User: The target is antibiotic biosynthesis monooxygenase from Pseudomonadota: MIFAEMDYPESYSDFHNELKMHLSGYFQRLESGLQGDSWFWIHEQEGKVAIDTFTSMKHQVKAPSSGPHVQKVIQVLQARYKVKVYAEPLPEGHEAHQA

The starting antibody Fv, numbered sequentially along each chain, is: VH: EVQLVESGGGLVQPGGSLRLSCAASGFTLSSYEMNWVRQAPGKGLEWVGEIRNIVGIITTHYAESVKGRFTISRDDSKNSLYLQMNSLKTEDTAVYYCARGPNLGVVPYDERDYKAPWGQGTTVTVSS VL: DIVMTQTPLSLSVTPGQPASISCKSSQSLPSYYPGGQLNWVLQKPGQSPQRLIYEVSNRDSGVPDRFSGSGSGTDFTLKISRVEAEDVGVYYCMQSYKGKTFGQGTKLEIK

Modelled complex:
């Protein structure tokens, strides 16, 4: 499910290191990469939260379900960046094809 | 209706202390950045400080002119913001406003309240 | 501290004519930073301040569309396309990137 999308003027490849530095200040279990797309995996007790560009030109916040770990990630992003939070989470494209 | 009401202003001697209050209604104060702003007689606006809650971490920041003398706090059970002013100087004479900043909670963009209300102000006079 | 410099400090405008206020910051203000990194605040005579514009160009609710904000980096502008009598007061720009800093204010009067 997609919970939010970031709003920044740069390309995501130019934004990647700015975002990495910010997230590193709040999350100890952070993995990331820039390989065609930009991605971050945040490992919390409630599960993994992904922040990536696989389904958009801007980073989107993704998890299997809502919860305190997703809210925490969104709050950390909103502390520094413009973030569009969805009233209803959106399905990921591959989730829609699993039928 | 969203409202902010300041109180606690008055006359105080240099070196004295005073505590201002800001009562919030119509919103949950702890979900927003909150600010104190002052205006000396015949002068422009001067930011005093802010209080924020980011992922349960409460932070405060102050203008250099008041750092070390003023303290911002809040009481969530009373939905109220406070400004403790110590070691007051004549240059602290001003009308003091509380003002609501941005929502720091997780709120959908189409449900987010963008209002930025100011209170009516409370007057502090520091004079011998 | 980030210093905000407004020009002009005083404007006298014939009703129906445009007005423009410049605001320059001593440091660049990032475009991705939330919370209205650059705001415009109006204080009408005898009233509390009220925000007009947040995040450079977004009008607050109830603000007429004759008010517009623009700019980026260090240079920002507030424009009033047709000044009305109710627009009198002191206009402040404010940065909210590192602490908060107001400009000196621009007093708008009707001539």
């Amino acid at each position: 499910m997609i919970f939010a999308e970031m709003d920044y003027p740069e390309s995501y490849s130019d934004f990647h290191n700015e975002l990495k530095m910010h997230l590193s200040g709040y999350f100890q279990r952070l993995e990331s990469g820039l390989q065609g797309d930009s991605w971050f995996w945040i490992h919390e007790q409630e599960g993994k939260v992904a922040i990536d560009t696989f389904t958009s030109m801007k980073h989107q916040v993704k998890a299997p379900s809502s919860g305190p770990h997703v809210q925490k990630v969104i709050q950390v992003l909103q502390a520094r960046y413009k973030v569009k939070v969805y009233a209803e989470p959106l399905p990921e494209g591959h989730e829609a094809h699993q039928a | 209706e969203v409202q902010l009401v300041e109180s606690g202003g008055g006359l105080v001697q240099p070196g004295g202390s005073l505590r201002l209050s800001c009562a919030a209604s119509g919103f949950t104060l702890s979900s927003y950045e909150m600010n104190w702003v002052r205006q000396a007689p015949g002068k422009g606006l001067e930011w005093v400080g802010e209080i924020r809650n980011i992922v349960g971490i409460i932070t405060t920041h102050y203008a250099e002119s008041v750092k070390g003398r003023f303290t911002i706090s809040r009481d969530d059970s009373k939905n109220s913001l406070y400004l403790q002013m110590n070691s007051l100087k004549t240059e602290d004479t001003a009308v003091y406003y509380c003002a609501r900043g941005p929502n720091l909670g997780v709120v959908p963009y189409d449900e987010r309240d963008y209002k930025a209300p100011w209170g009516q102000g409370t007057t502090v006079t520091v004079s011998s | 501290d980030i210093v905000m410099t407004q020009t002009p400090l005083s404007l006298s405008v014939t009703p129906g004519q445009p007005a423009s206020i410049s605001c320059k910051s001593s440091q660049s203000l990032p475009s991705y930073y939330p919370g209205g990194q650059l705001n415009w605040v109006l204080q009408k005579p005898g009233q509390s301040p009220q925000r007009l514009i947040y995040e450079v160009s977004n009008r607050d609710s109830g603000v007429p569309d004759r008010f517009s904000g623009s700019g980026s980096g260090t240079d920002f502008t507030l424009k009033i396309s047709r000044v009305e009598a109710e627009d009198v007061g002191v206009y402040y720009c404010m940065q909210s990137y590192k602490g908060k800093t107001f400009g000196q204010g621009t007093k708008l009067e009707i001539k």

All structures and outcomes here are computed predictions, untested by experiment.

Is a mutant with phenylalanine in place of heavy Leu104, threonine in place of light Ser31 and tryptophan in place of light Tyr33 an improvement on this baseline?

Reply: No, it is a predicted step backward. In the baseline, heavy Leu104 makes a backbone hydrogen bond to target Gln75, light Ser31 rests on target Pro9, and light Tyr33 lies against target Arg80. The mutant cannot be placed reliably, so its contacts offer no explanation.

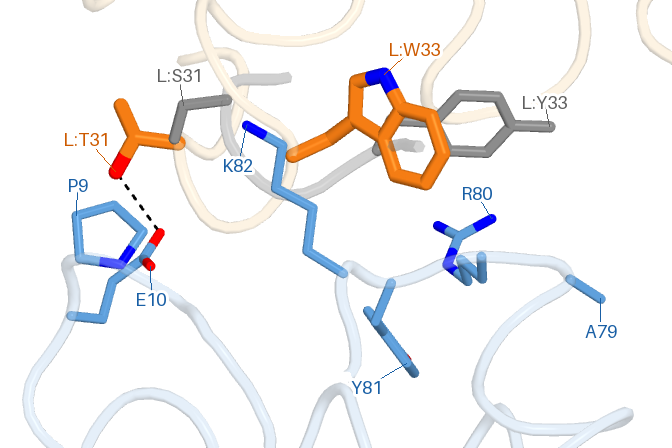
Tryptophan replaces light Tyr33 and threonine light Ser31 near target Pro9 and Arg80, with old side chains gray, new ones orange and target residues blue. Dashes in these pictures mark polar contacts in a single prediction; some don't hold up in repeat predictions, and the text doesn't count them.

User: With serine in place of heavy Leu104, phenylalanine in place of light Tyr32 and glutamine in place of light Pro34, is it a better binder?

Reply: No, the two are predicted to be on par, so the baseline stays. Serine keeps the backbone bond to target Gln75, which suggests that bond does not need leucine. Phenylalanine keeps a backbone bond with target Lys82 but trades packing on target Glu10, Phe15, Glu18 and Tyr81 for Tyr8. Glutamine still touches target Tyr81 and exchanges packing on Arg80 for a backbone bond.

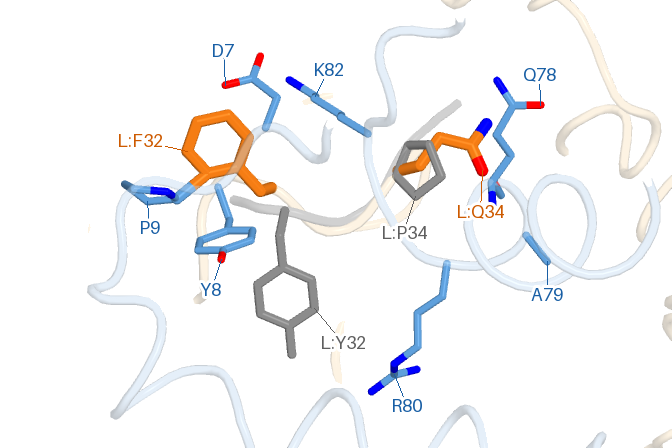
Phenylalanine replaces light Tyr32 and glutamine light Pro34 near target Tyr8, Arg80 and Lys82.

User: Does putting leucine in place of both heavy Val106 and heavy Arg112, with histidine in place of light Tyr33, sacrifice binding strength?

Reply: Yes, predicted strength drops. Heavy Val106, in CDR-H3, sits against the target's helical Gln71, Ile74 and Gln75, while heavy Arg112 grazes target Gln78 and light Tyr33 meets target Arg80. No dependable arrangement emerges for the mutant, and no single mutation can be blamed.

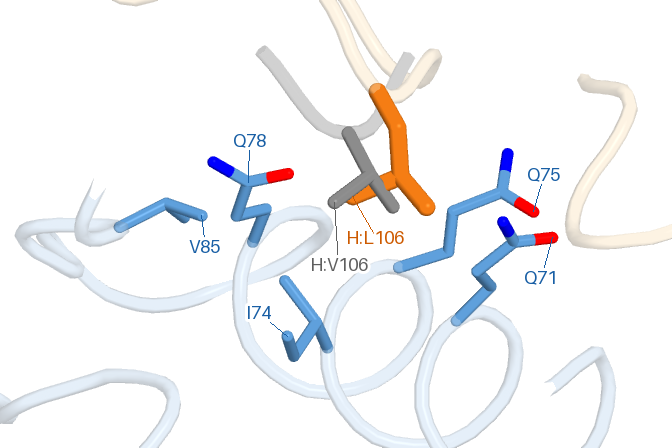
Leucine replaces heavy Val106 near target Gln71, Ile74 and Gln75.

User: Would swapping the baseline for a mutant with tryptophan in place of heavy Asp110 improve our hit?

Reply: No, it is a predicted setback. The aspartate only brushes target Ala87, yet this mutation alone leaves the complex uncertain. Perhaps CDR-H3 cannot fit the large ring or needs the acidic group to hold its shape.

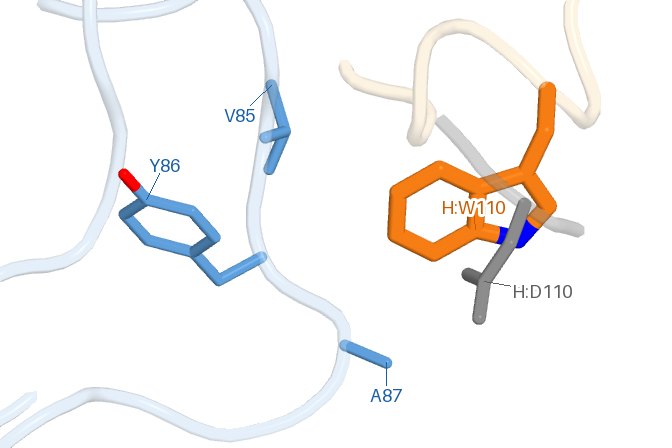
Tryptophan replaces heavy Asp110 near target Val85, Tyr86 and Ala87.

User: Suppose we have tyrosine in place of heavy Ile57, leucine in place of heavy Arg112 and valine in place of light Pro34. Does the binder become poorer?

Reply: No, it is predicted to be better and becomes the baseline. Valine, in CDR-L1, keeps proline's packing on target Arg80 and Tyr81 and adds a backbone bond with Arg80, plausibly because it has the amide hydrogen proline lacks. Light Ser31 gains a hydrogen bond to target Glu10, while light Tyr32 loses its backbone bond with target Lys82. Neither new heavy residue touches the target consistently, though either could contribute indirectly.

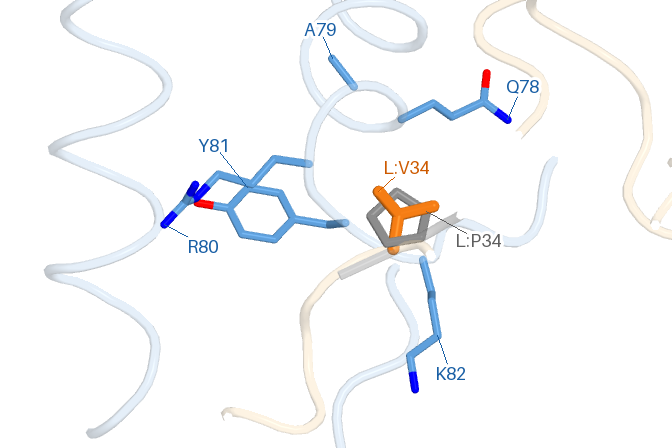
Valine replaces light Pro34 near target Arg80 and Tyr81.

User: Should glutamate in place of light Tyr33 count as a gain-of-binding mutation?

Reply: No, it is predicted to lose binding. Tyrosine lies against target Arg80, and although glutamate offers an opposite charge, the mutant has no trustworthy placement. This spot may value packing surface over charge pairing.

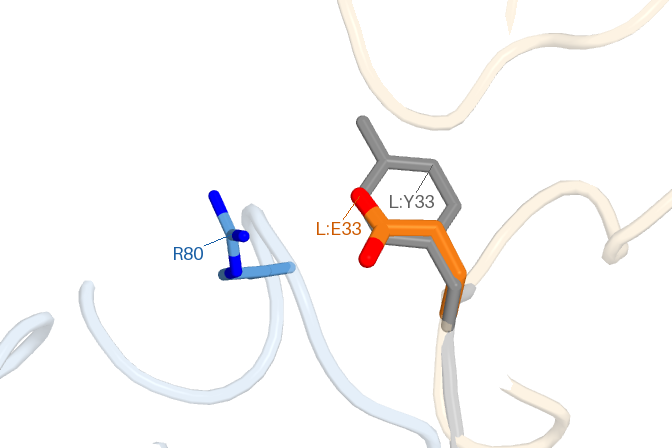
Glutamate replaces light Tyr33 near target Arg80.

User: Is tyrosine in place of heavy Ile54, with glutamate in place of light Ser31 and leucine in place of light Tyr32, an improvement?

Reply: No, it is a large predicted step backward. Heavy Ile54 rests on target Tyr26 and Ala79. Light Ser31 hydrogen-bonds to target Glu10, and light Tyr32 nestles against target Phe15, Glu18 and Tyr81, bonding to Glu18. Losing that ring or adding an acid near Glu10 could hurt, but the mutant's geometry is too uncertain to tell.

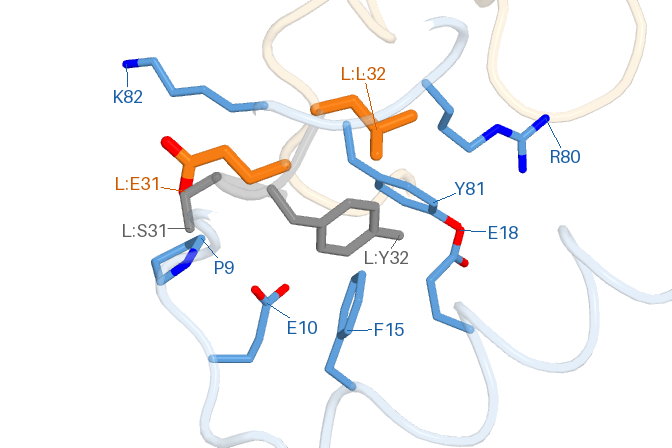
Leucine replaces light Tyr32 and glutamate light Ser31 near target Glu10, Phe15, Glu18 and Tyr81.

User: Is a version with serine in place of heavy Asn103 and arginine in place of both heavy Leu112 and heavy Lys115 the better binder?

Reply: No, it is modelled as poorer. None of these positions holds a steady contact in the baseline, and afterward only the restored arginine skims target Gln78, so the effect seems indirect. Light Ser31 and Tyr32 lose their hydrogen bonds to target Glu10 and Glu18, and heavy Pro108 leaves target Ala87. New contacts, including backbone bonds from heavy Val107 to target Gln78 and light Tyr32 to target Lys82, apparently do not compensate.

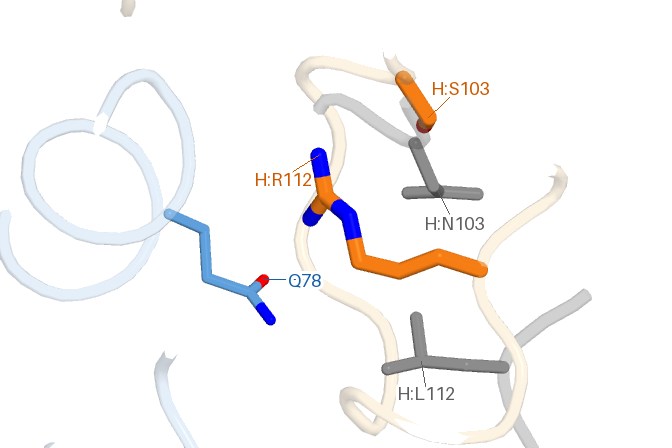
Arginine replaces heavy Leu112 and serine heavy Asn103, shown with target Gln78.

User: Do asparagine in place of heavy Leu104, arginine in place of heavy Tyr109 and methionine in place of light Glu55 sacrifice binding strength?

Reply: Yes, predicted strength falls sharply. Heavy Leu104 makes only glancing contact, but heavy Tyr109 lies along target Lys84 and pairs backbones with Val85, while light Glu55 touches target Lys82. The mutant has no reliable fit. Adding a positive charge and removing a negative one near these lysines may be unfavorable.

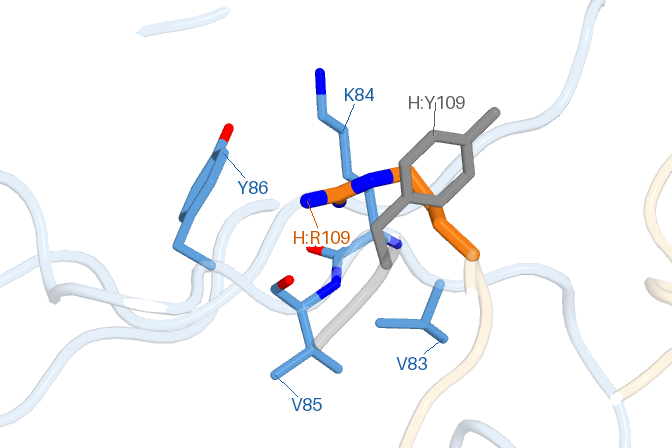
Arginine replaces heavy Tyr109 near target Lys84 and Val85, with the mutant overlaid on the baseline's pose.

User: Would switching to isoleucine in place of light Ser31, glutamate in place of light Tyr32 and aspartate in place of light Glu55 improve our hit?

Reply: No, the prediction is a major setback, with no clear docking arrangement. The mutations remove the serine that bonds to target Glu10, replace the ring against target Phe15 and Tyr81, and shorten the side chain reaching target Lys82. Target Glu10 and Glu18 might also repel the new glutamate.

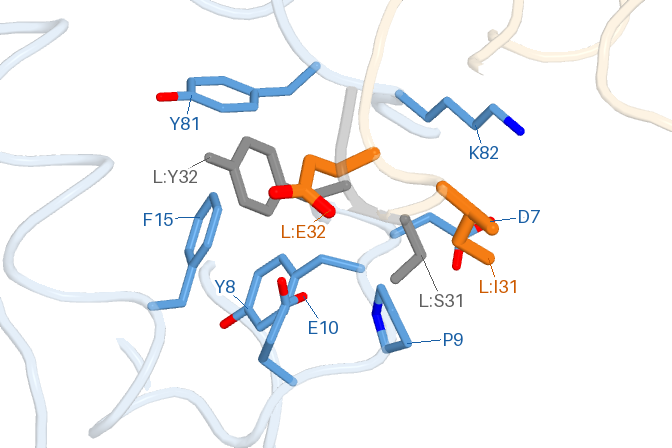
Glutamate replaces light Tyr32 and isoleucine light Ser31 near target Pro9, Glu10, Phe15 and Tyr81.

User: Suppose we have tyrosine in place of both heavy Ile54 and light Glu55, and leucine in place of heavy Val106. Is the binder poorer?

Reply: Yes, it is predicted to be far poorer. Heavy Ile54 fits against target Tyr26 and Ala79, heavy Val106 against target Gln71, Ile74, Gln75 and Val85, and light Glu55 against target Lys82. Every replacement is larger, so crowding is plausible, though the new contacts cannot be established.

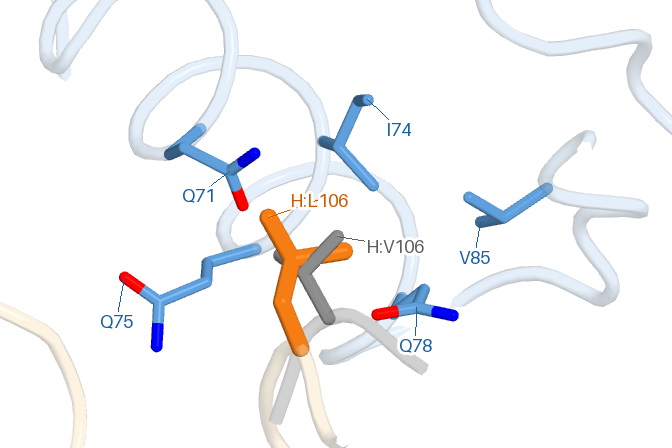
Leucine replaces heavy Val106 near target Ile74, Gln75 and Val85, with the mutant overlaid on the baseline's pose.

User: Does serine in place of heavy Tyr109, with leucine in place of light Ser31 and phenylalanine in place of light Tyr97, count as a gain of binding?

Reply: No, it is a computed loss. Serine keeps the contacts with target Lys84 and Val85 and adds hydrogen bonds to the backbone of Val83 and Val85. Leucine retains contact with target Pro9 and Lys82 but loses the bond to Glu10, and phenylalanine grazes target Arg80 as tyrosine does. The missing bond or the lost heavy-chain ring may outweigh the gains.

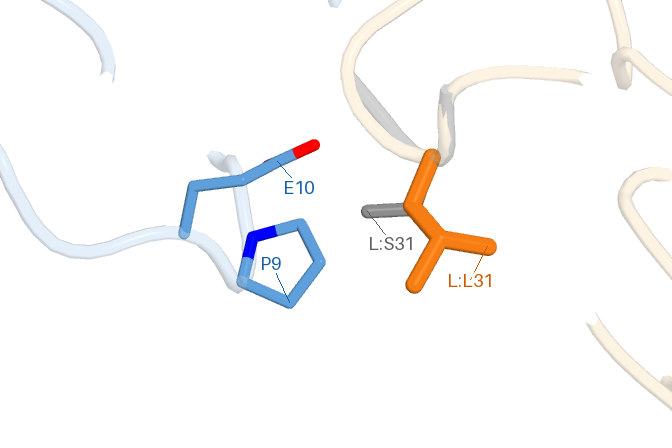
Leucine replaces light Ser31 near target Pro9 and Glu10.

User: Is serine in place of both heavy Arg52 and heavy Tyr109, with tryptophan in place of light Tyr33, an improvement?

Reply: No, it is a predicted step backward. Heavy Arg52 hydrogen-bonds to the backbone of target Ala79, which the short serine seems unable to reach. Heavy Ser109 again adds bonds to target Val83 and Val85, and tryptophan stays against target Arg80. Extra hydrogen bonds at one site need not improve the whole design.

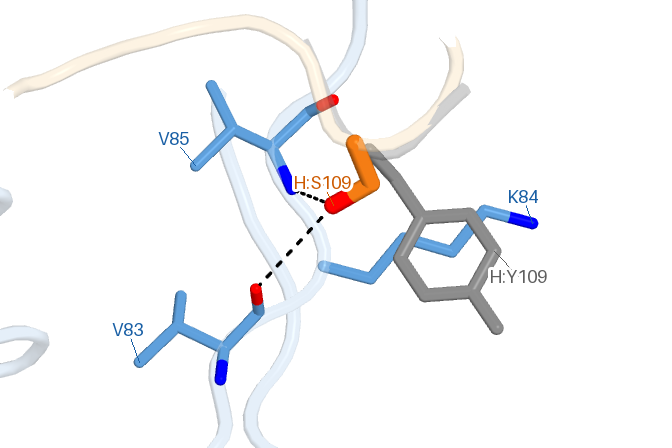
Serine replaces heavy Tyr109 near target Val83, Lys84 and Val85.

User: With alanine in place of heavy Pro108, glycine in place of light Ser31 and leucine in place of light Tyr33, is it a better binder?

Reply: Yes, it is predicted to be better and becomes the baseline. Glycine gives up packing on target Pro9 but bonds to Glu10 through its backbone, perhaps helped by its flexibility. Leucine preserves the packing on target Arg80, while alanine drops the contact with target Ala87. Heavy Val107 gains a backbone bond to target Gln78 and light Tyr32 settles against target Glu10, though heavy Tyr109 loses its bond with target Val85. The credit cannot be divided among the mutations.

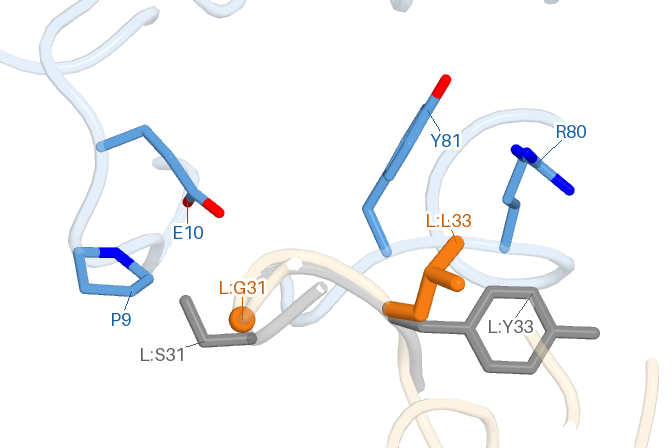
Glycine replaces light Ser31 and leucine light Tyr33 near target Pro9, Glu10 and Arg80.

User: Does lysine in place of light Val34 sacrifice binding strength?

Reply: No, predicted strength improves, and the mutation is kept. Lysine retains the backbone bond with target Arg80 and the packing on Tyr81. It no longer packs against Arg80 but hydrogen-bonds to the backbone of target Gln78. Its long, amine-tipped side chain probably helps by reaching a carbonyl near the helix's end.

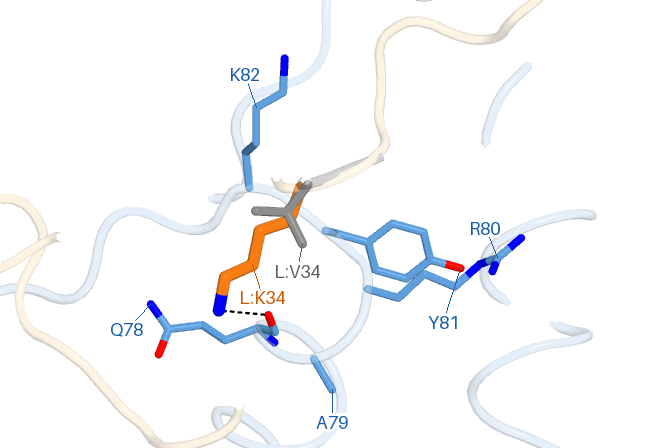
Lysine replaces light Val34 near target Gln78, Arg80 and Tyr81.

User: Which design is best overall?

Reply: That last mutant is predicted to be far better than the start, with moderate confidence in its interface. It carries heavy Tyr57, Ala108 and Leu112 and light Gly31, Leu33 and Lys34: VH: EVQLVESGGGLVQPGGSLRLSCAASGFTLSSYEMNWVRQAPGKGLEWVGEIRNIVGYITTHYAESVKGRFTISRDDSKNSLYLQMNSLKTEDTAVYYCARGPNLGVVAYDELDYKAPWGQGTTVTVSS VL: DIVMTQTPLSLSVTPGQPASISCKSSQSLPGYLKGGQLNWVLQKPGQSPQRLIYEVSNRDSGVPDRFSGSGSGTDFTLKISRVEAEDVGVYYCMQSYKGKTFGQGTKLEIK

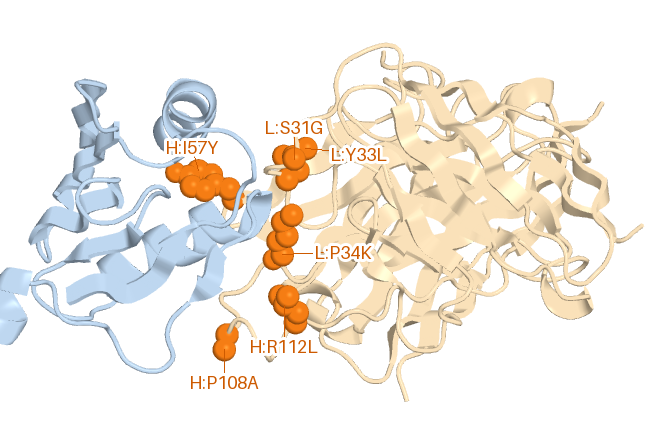
The final complex shows the target in pale blue, the binder in pale orange and side chains changed from the start as orange spheres.

User: What does this target want from a binder?

Reply: The predictions favor a CDR-L1 that combines packing with hydrogen bonds. That means a small residue at light 31 bonding to target Glu10, an aromatic ring at light 32 near target Phe15 and Tyr81, an uncharged packing side chain at light 33 against target Arg80, and lysine at light 34 reaching target Gln78.

On the heavy chain, they favor keeping aliphatic Ile54, Val55 and Val106 against the target's helical surface, Arg52 bonded to target Ala79, and Tyr109 against target Lys84.

They disfavor glutamate at light 33 and tryptophan at heavy 110. Acids at light 31 or 32, larger side chains at heavy 54 or 106, and replacing light Glu55 also look risky, though that evidence comes only from combined mutations.